Nanobody replacements against the tellurite resistance protein TerB

The target is the tellurite resistance protein TerB from Flavobacteriaceae.

Target sequence: MLNSEKTANEFYQSLGKLFYAVAMADDEVRPAEVTRLRKYVRKYWLDVDGFEDEFHTDAAYQIEIVFDWLDDEEKGADHYFEEFKEFYTEHADKFTDKLKALILETAESIASSFAGTNRAEMLAIFKLKQLFNH

Starting nanobody, numbered sequentially along the chain: EVQLVESGGGLVQPGGSLRLSCAASGYITSNFAFGWYRQAPGKGREFVAAIYKTTFTFYADSVKGRFTISRDNSKNTVYLQMNSLRAEDTAVYYCAAKDYEDYTPKYWGQGTQVTVSS

Computed backbone of the complex, before any changes:
Amino acid sequence: MLNSEKTANEFYQSLGKLFYAVAMADDEVRPAEVTRLRKYVRKYWLDVDGFEDEFHTDAAYQIEIVFDWLDDEEKGADHYFEEFKEFYTEHADKFTDKLKALILETAESIASSFAGTNRAEMLAIFKLKQLFNH
Amino acid sequence: EVQLVESGGGLVQPGGSLRLSCAASGYITSNFAFGWYRQAPGKGREFVAAIYKTTFTFYADSVKGRFTISRDNSKNTVYLQMNSLRAEDTAVYYCAAKDYEDYTPKYWGQGTQVTVSS
Repeated sequence: MLNSEKTANEFYQSLGKLFYAVAMADDEVRPAEVTRLRKYVRKYWLDVDGFEDEFHTDAAYQIEIVFDWLDDEEKGADHYFEEFKEFYTEHADKFTDKLKALILETAESIASSFAGTNRAEMLAIFKLKQLFNH
Repeated sequence: EVQLVESGGGLVQPGGSLRLSCAASGYITSNFAFGWYRQAPGKGREFVAAIYKTTFTFYADSVKGRFTISRDNSKNTVYLQMNSLRAEDTAVYYCAAKDYEDYTPKYWGQGTQVTVSS
């Protein structure tokens, strides 16, 4: 019981770092990316099965807070992607196929400037897909 | 309006401990997040730790396991307990706060100096 709240918090922290790395892939977080993050975090993460009953009410705020507090720091996207990768590698058994799909969909929605121009964000999504598939 | 006043900085030897405080005054709601940043000479500002309500905490990897952020529920005061201090922890430490219901810009304190020197 006590460990499940701490585990959920660490999980949401790692997601905030990942989504920050996607948004920061070209070394700048744009207002549109912040707006997309808020929109899709609240859309996808309020109703996630297995996270709704005890911790879900704050999940969107927790992801937003991590993203927002990292956004005021000058570290690069590669740094935060590596932090997510370390968390994922250590806790890979907690990442179901359904969860990986939700994470990918959220990340792709944040980076949705794929309308032909942002190669750095496409590379970040590719790296994430490779991580989840080896 | 929110004002933040940091205290507790000082000179400490490597391996030592120090506790920073951040007293918040003004209109504070339950949807505020609080935290700490630091800036060493010649470097950019670096995230240290944040707390939302009392149970959601997160830390920069460089301080995880050594620093603990906490908040006094009866006061609008946030603490940073810093243990096992190293020379690279030398910096000005800034308290910050942000309201996530109204999504205001962050409020910042004026900073407190922490120096770790042998």

All structures and binding outcomes here are computed, not measured.

Candidate 1. Binding is evaluated for G35I with F56L, which is predicted to hurt it badly. No reliable pose emerges. In the starting binder, Gly35 in CDR1 grazes target Trp69, and Phe56 in CDR2 rests against target Asn9, Gln13, Gln62 and Val66. Isoleucine may crowd a place where glycine leaves room, and leucine offers less surface than a ring, but the effects cannot be separated. The starting sequence remains the working design.

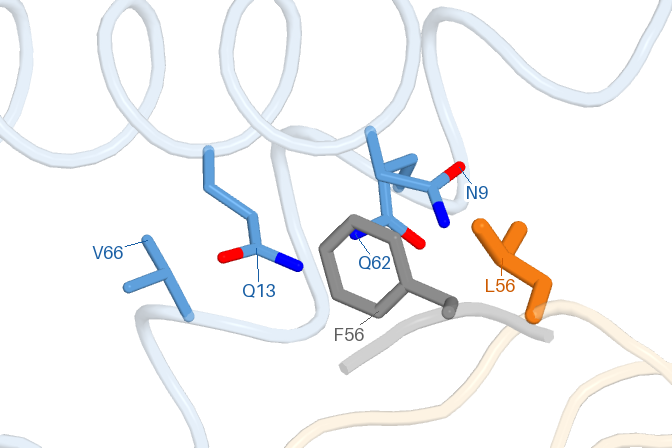
F56L beside target Asn9, Gln13, Gln62 and Val66, with the old side chain gray, the new one orange and target residues blue. Dashes in these pictures mark polar contacts in a single prediction; the description keeps to bonds found in a majority of the models.

Candidate 2. The entry for Y100P with Y103R, both in CDR3, lists the predicted effect on binding as unfavorable. Binder Tyr100 lies against target Tyr61, Ile65 and Asp68 and hydrogen-bonds to Asp68 and Trp69. Proline keeps only the Tyr61 contact and adds a backbone hydrogen bond to target Arg38. Binder residue 103 leaves Arg38 for target Val34 and a salt bridge with Asp71. The new contacts apparently fail to repay the old, and neither replacement is kept.

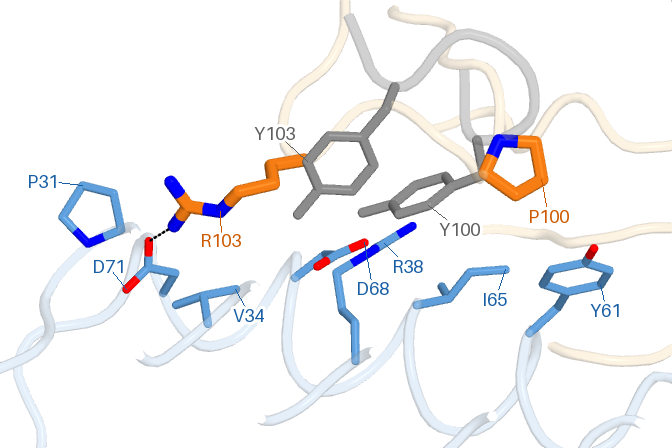
Y100P and Y103R among target Val34, Arg38, Tyr61, Ile65, Asp68 and Asp71.

Candidate 3. For this binder, Y52F with F58I in CDR2 is predicted to be binding-neutral. Binder Phe52 touches target Asp58, Tyr61 and Ile65 just as tyrosine does, so the hydroxyl seems dispensable. Binder Ile58 gives up target Gln13 and Trp69 but still covers Ile65 and Val66, suggesting that a smaller hydrophobic group can serve there. The working design is unchanged.

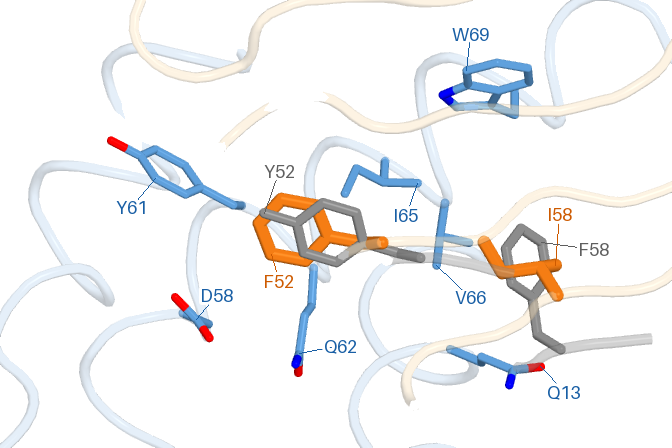
Y52F and F58I near target Gln13, Asp58, Tyr61, Ile65, Val66 and Trp69.

Candidate 4. Binding is examined for F58Q with K106I, and the computed result is a large loss relative to the working design. The model finds no dependable placement. Glutamine puts a polar amide where binder Phe58 covers target Ile65, Val66 and Trp69. In CDR3, isoleucine cannot make the side-chain hydrogen bond from binder Lys106 to the backbone of target Asp68. Either could be responsible, and both are dropped.

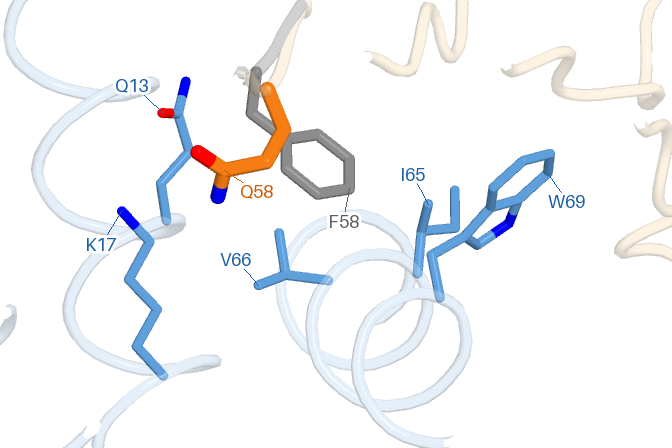
F58Q, overlaid on the working design's pose, near target Gln13, Lys17, Ile65, Val66 and Trp69.

Candidate 5. In this model, A33V, D102S and K106Y appear to leave the binder better at binding the target. The pose moves. In CDR1, binder Val33 keeps alanine's contact with target Ile65 but not Trp69. Binder residue 102 has no lasting contact before or after, and Tyr106 only brushes target Asp72, losing lysine's hold on Asp68 and Trp69. Binder Glu101 and Tyr103 now reach target Tyr61 and Glu64, respectively. Valine may fit the hydrophobic surface better, and serine removes a negative charge from a binder facing an acidic target, but neither is tested alone. This becomes the working design.

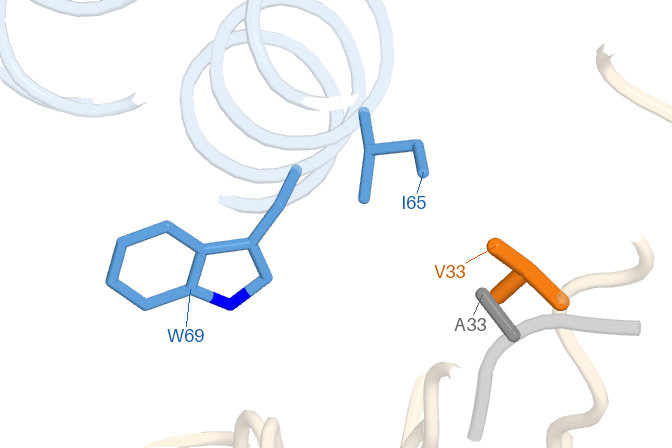
A33V beside target Ile65 and Trp69.

Candidate 6. Binding is evaluated for P105R with Y106K in CDR3, which is predicted to help. The pose moves again. The restored binder Lys106 forms salt bridges with target Asp68 and Asp72, hydrogen-bonds to the Asp68 backbone and lies against Trp69. A long, positively tipped side chain plausibly suits this aromatic ring flanked by acids. Binder framework residues Tyr37 and Arg45 gain hydrogen bonds to the target backbone at Trp69 and Asp72, respectively. Binder Arg105, like proline, has no stable partner, so its share is unclear. Both replacements are carried forward.

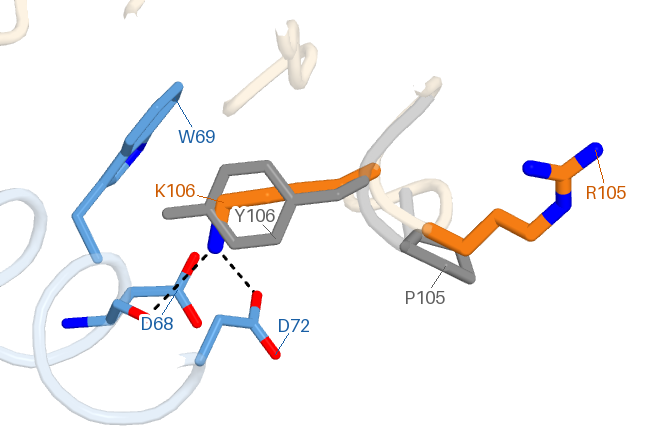
Y106K and P105R near target Asp68, Trp69 and Asp72, with the earlier binder overlaid on the candidate's pose.

Candidate 7. The entry for F56W with E101D lists the predicted effect on binding as favorable. Binder Trp56 keeps phenylalanine's current contacts with target Asp58, Ala59 and Gln62, but not Asn9 or Phe55. In CDR3, binder Glu101 has no steady partner in the working design, whereas Asp101 forms salt bridges with target Arg38 and Arg42 and a backbone hydrogen bond to Arg38. The shorter acid may sit better against this basic patch, though the gain belongs to the pair. Both join the working design.

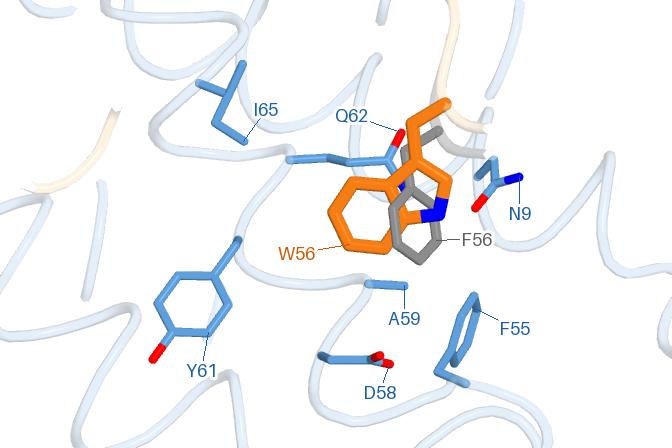
F56W among target Asn9, Phe55, Asp58, Ala59, Tyr61, Gln62 and Ile65.

Candidate 8. For this binder, A50P with T57S in CDR2 is predicted to hinder binding. Binder Pro50 still meets target Trp69, as alanine does, but Ser57 loses threonine's backbone hydrogen bond to target Gln13. The salt bridge from binder Asp61 to target Lys17 also goes. Proline may distort the strand, and serine favors an extended backbone less than threonine does. Neither is kept.

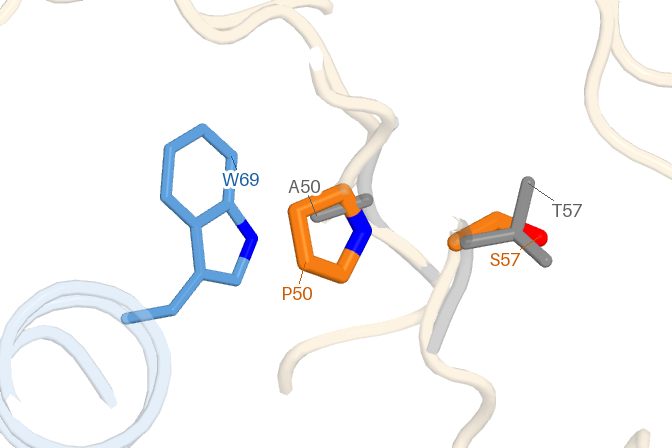
A50P and T57S, with target Trp69.

Candidate 9. Binding is examined for F34V with F58P, and the computed result is a loss against the working design. Binder residue 34 in CDR1 loses its faint contact with target Trp69. Binder Pro58 touches Trp69 in place of phenylalanine's target partners, Gln13 and Val66. The pose changes, and binder Val33 and Tyr37 come off Trp69, which may explain the decline. The working design stands.

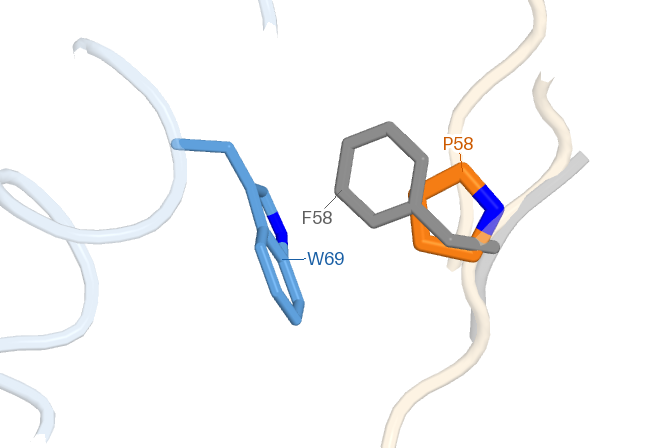
F58P beside target Trp69, with the earlier binder overlaid on the candidate's pose.

Candidate 10. In this model, V33P with D101Y appears to leave the binder worse at binding the target. Binder Val33 touches both target Ile65 and Trp69 in the working design, while proline reaches only Trp69. Uncharged binder Tyr101 loses aspartate's links to target Arg38 and Arg42. Weaker hydrophobic and charge pairing are both plausible causes, and the candidate is set aside.

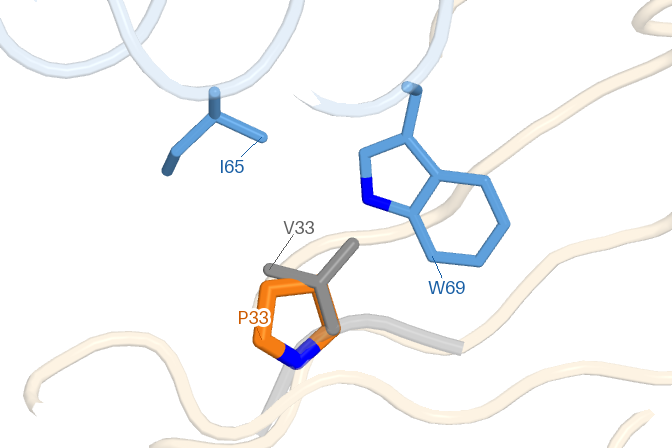
V33P beside target Ile65 and Trp69.

Candidate 11. Binding is evaluated for W56F with S102D, which is predicted neither to help nor to hurt. Binder Phe56 regains target Asn9 and Phe55, while residue 102 loses a glancing contact with target Arg38. Binder Lys53 gains a salt bridge with target Asp58 as Lys106 loses Asp68 and Trp69, and these changes may offset each other. Parity hints that Asp101 matters more than Trp56 in candidate 7. The working design is retained.

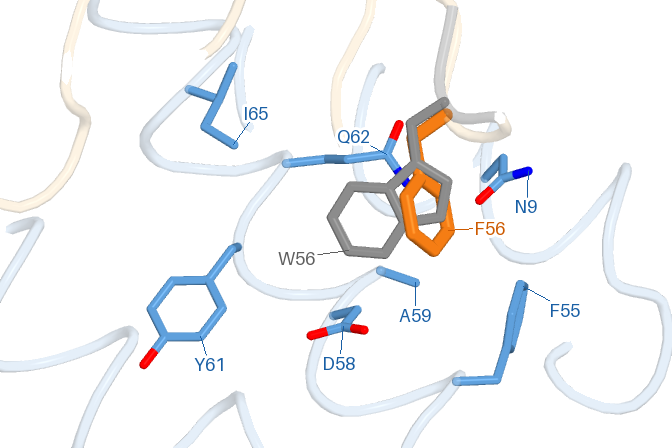
W56F among target Asn9, Phe55, Asp58, Ala59, Tyr61, Gln62 and Ile65.

Candidate 12. The entry for T57H with K106Q lists the predicted effect on binding as strongly unfavorable. Binder His57 keeps the backbone hydrogen bond to target Gln13. Neutral binder Gln106 loses lysine's salt bridges with target Asp68 and Asp72 and hardly reaches Trp69. The pose shifts, breaking hydrogen bonds from binder Tyr37 and Arg45 to the target backbone. The lost charge may contribute, but candidate 5 improves without that lysine, so histidine could share the blame. Both are dropped.

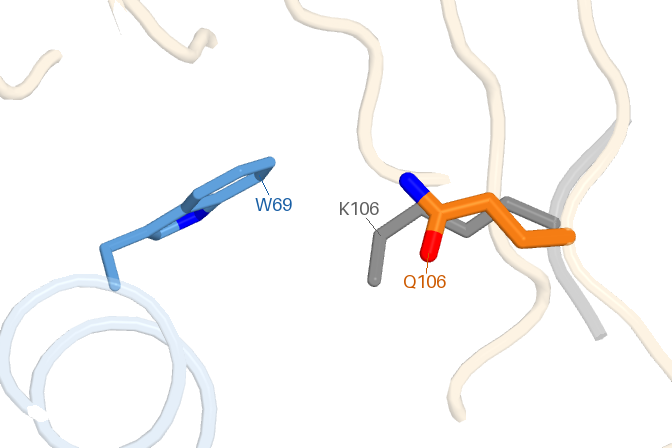
K106Q beside target Trp69, with the earlier binder overlaid on the candidate's pose.

Candidate 13. For this binder, V33F, A96W and K98I are predicted to hinder binding severely. No trustworthy pose results. Binder Val33 and CDR3 residue Ala96 both sit against target Trp69, where large rings may not fit. Isoleucine also removes the charge that pairs binder Lys98 with target Asp68. None of the replacements is kept.

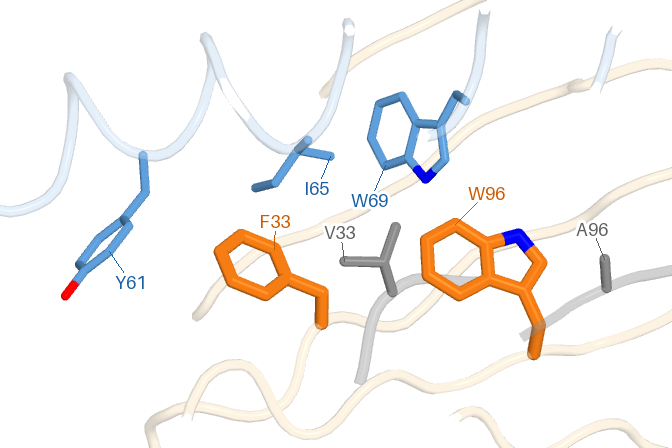
V33F and A96W near target Tyr61, Ile65 and Trp69.

Candidate 14. Binding is examined for W56F, S102D and Y103R, and the computed result is a large loss relative to the working design. This differs from candidate 11 only by Y103R, which isolates that replacement on this background. As in candidate 2, binder Arg103 leaves target Arg38 for Val34 and Asp71. Binder Phe56 trades target Asp58 for Asp53, Asp102 stays unpaired, and framework Arg45 and Glu46 lose links to target Glu74 and Lys75. Tyrosine can lie against target Arg38, whereas arginine may be repelled and unsettle the wider interface. The working design stays.

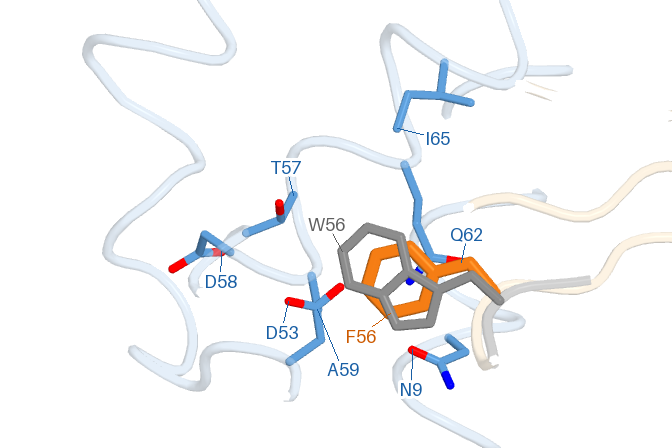
W56F among target Asn9, Asp53, Thr57, Asp58, Ala59, Gln62 and Ile65.

Candidate 15. In this model, V33E, F34L and G35L appear to leave the binder much worse at binding the target. The complex has no reliable pose. Glutamate brings charge to where binder Val33 meets target Ile65 and Trp69. Binder Phe34 and Gly35 only skim Trp69, so the leucines may instead disturb the nanobody's own packing. As in candidate 1, enlarging residue 35 accompanies loss of the pose, though never alone. The candidate is discarded.

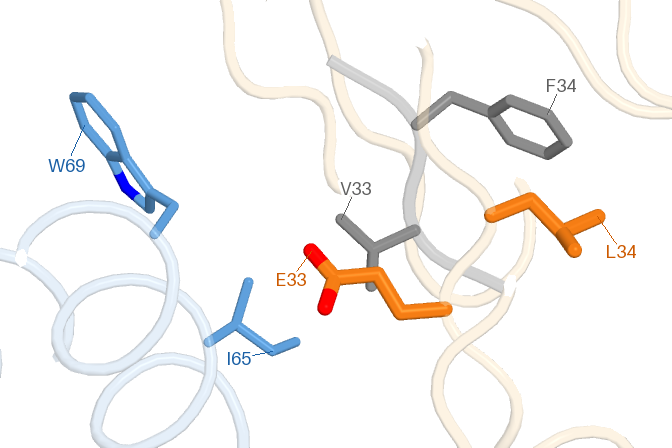
V33E and F34L near target Ile65 and Trp69.

Candidate 16. Binding is evaluated for T57F, Y100F and S102R, which are predicted to hurt it substantially. Binder Phe57 keeps the backbone bond to target Gln13, and Phe100 holds target Ile65 but loses Tyr61. Binder Arg102 loses serine's light touch on target Arg38, whose charge may repel it. Farther away, binder Arg45 loses its hold on target Asp72 and Glu74. The local changes do not readily explain so large a fall. Nothing is carried forward.

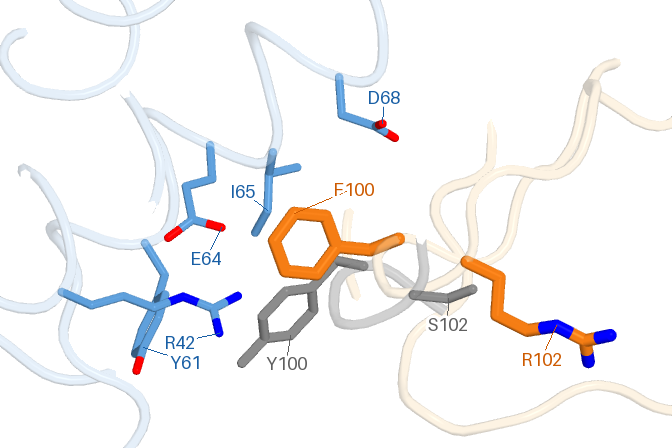
Y100F and S102R near target Arg42, Tyr61, Glu64, Ile65 and Asp68.

Candidate 17. The entry for W56F with Y100A lists the predicted effect on binding as essentially null. Binder Phe56 again adds target Asn9 and Phe55. Binder Ala100 loses target Tyr61, keeps Ile65 and makes a backbone hydrogen bond to Arg38, while Asp101 loses its salt bridge to that arginine. A ring at binder position 100 thus seems unnecessary here, which cautions against blaming its loss in candidate 2. The working design is unchanged.

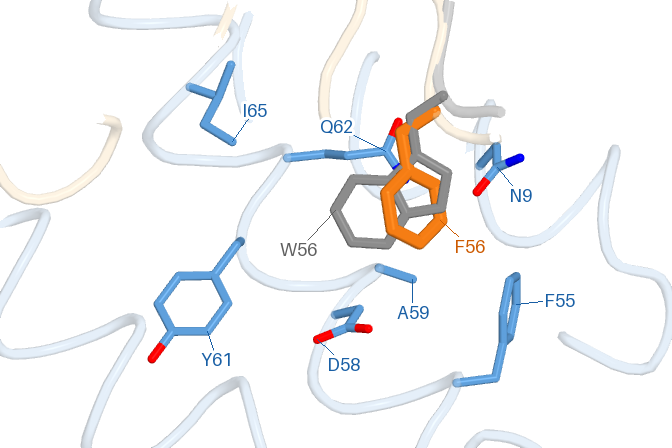
W56F with target Asn9, Phe55, Asp58, Ala59, Tyr61, Gln62 and Ile65.

The best design is candidate 7, carrying A33V, F56W, E101D, D102S and P105R, with Lys106 restored. It is predicted to bind far better than the start, and its interface is modelled with confidence.

Final sequence: EVQLVESGGGLVQPGGSLRLSCAASGYITSNFVFGWYRQAPGKGREFVAAIYKTTWTFYADSVKGRFTISRDNSKNTVYLQMNSLRAEDTAVYYCAAKDYDSYTRKYWGQGTQVTVSS

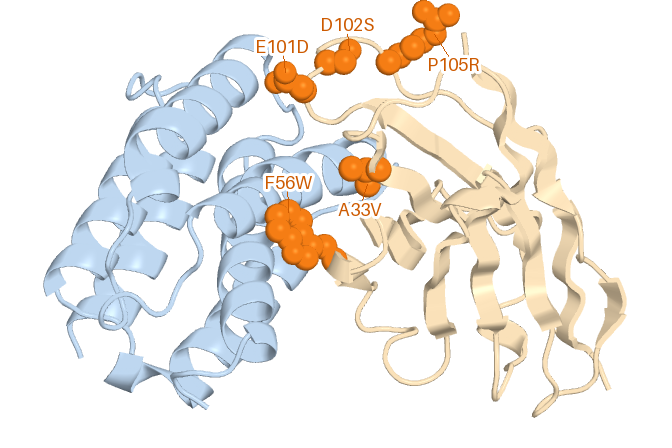
The final complex, with the target pale blue, the binder pale orange and side chains that differ from the start as orange spheres.

The predictions favor a close hydrophobic fit around target Ile65, Val66 and Trp69. On the binder, that means small side chains at 33, 50 and 96, glycine at 35, framework aromatics at 37 and 47, and a hydrophobic residue at 58. Either tryptophan or phenylalanine serves at binder 56, and position 100 tolerates alanine.

Around this center, they favor complementary charges: binder Lys98 and Lys106 toward target Asp68 and Asp72, and binder Asp101 toward target Arg38 and Arg42. The unchanged framework extends the pairing, with binder Arg45, Glu46, Asp61 and Lys64 meeting target Glu74, Lys75, Lys17 and Glu10, respectively. Binder Tyr103 against target Arg38 and Thr57 beside target Gln13 are best retained.

The clearest thing to avoid is arginine at binder 103. Bulk at binder 33, 35 or 96, charge at 33, glutamine at 58, substitution at 57 and proline in the contact surface all accompany predicted losses, but only in combinations, so each is a caution and none an established cause.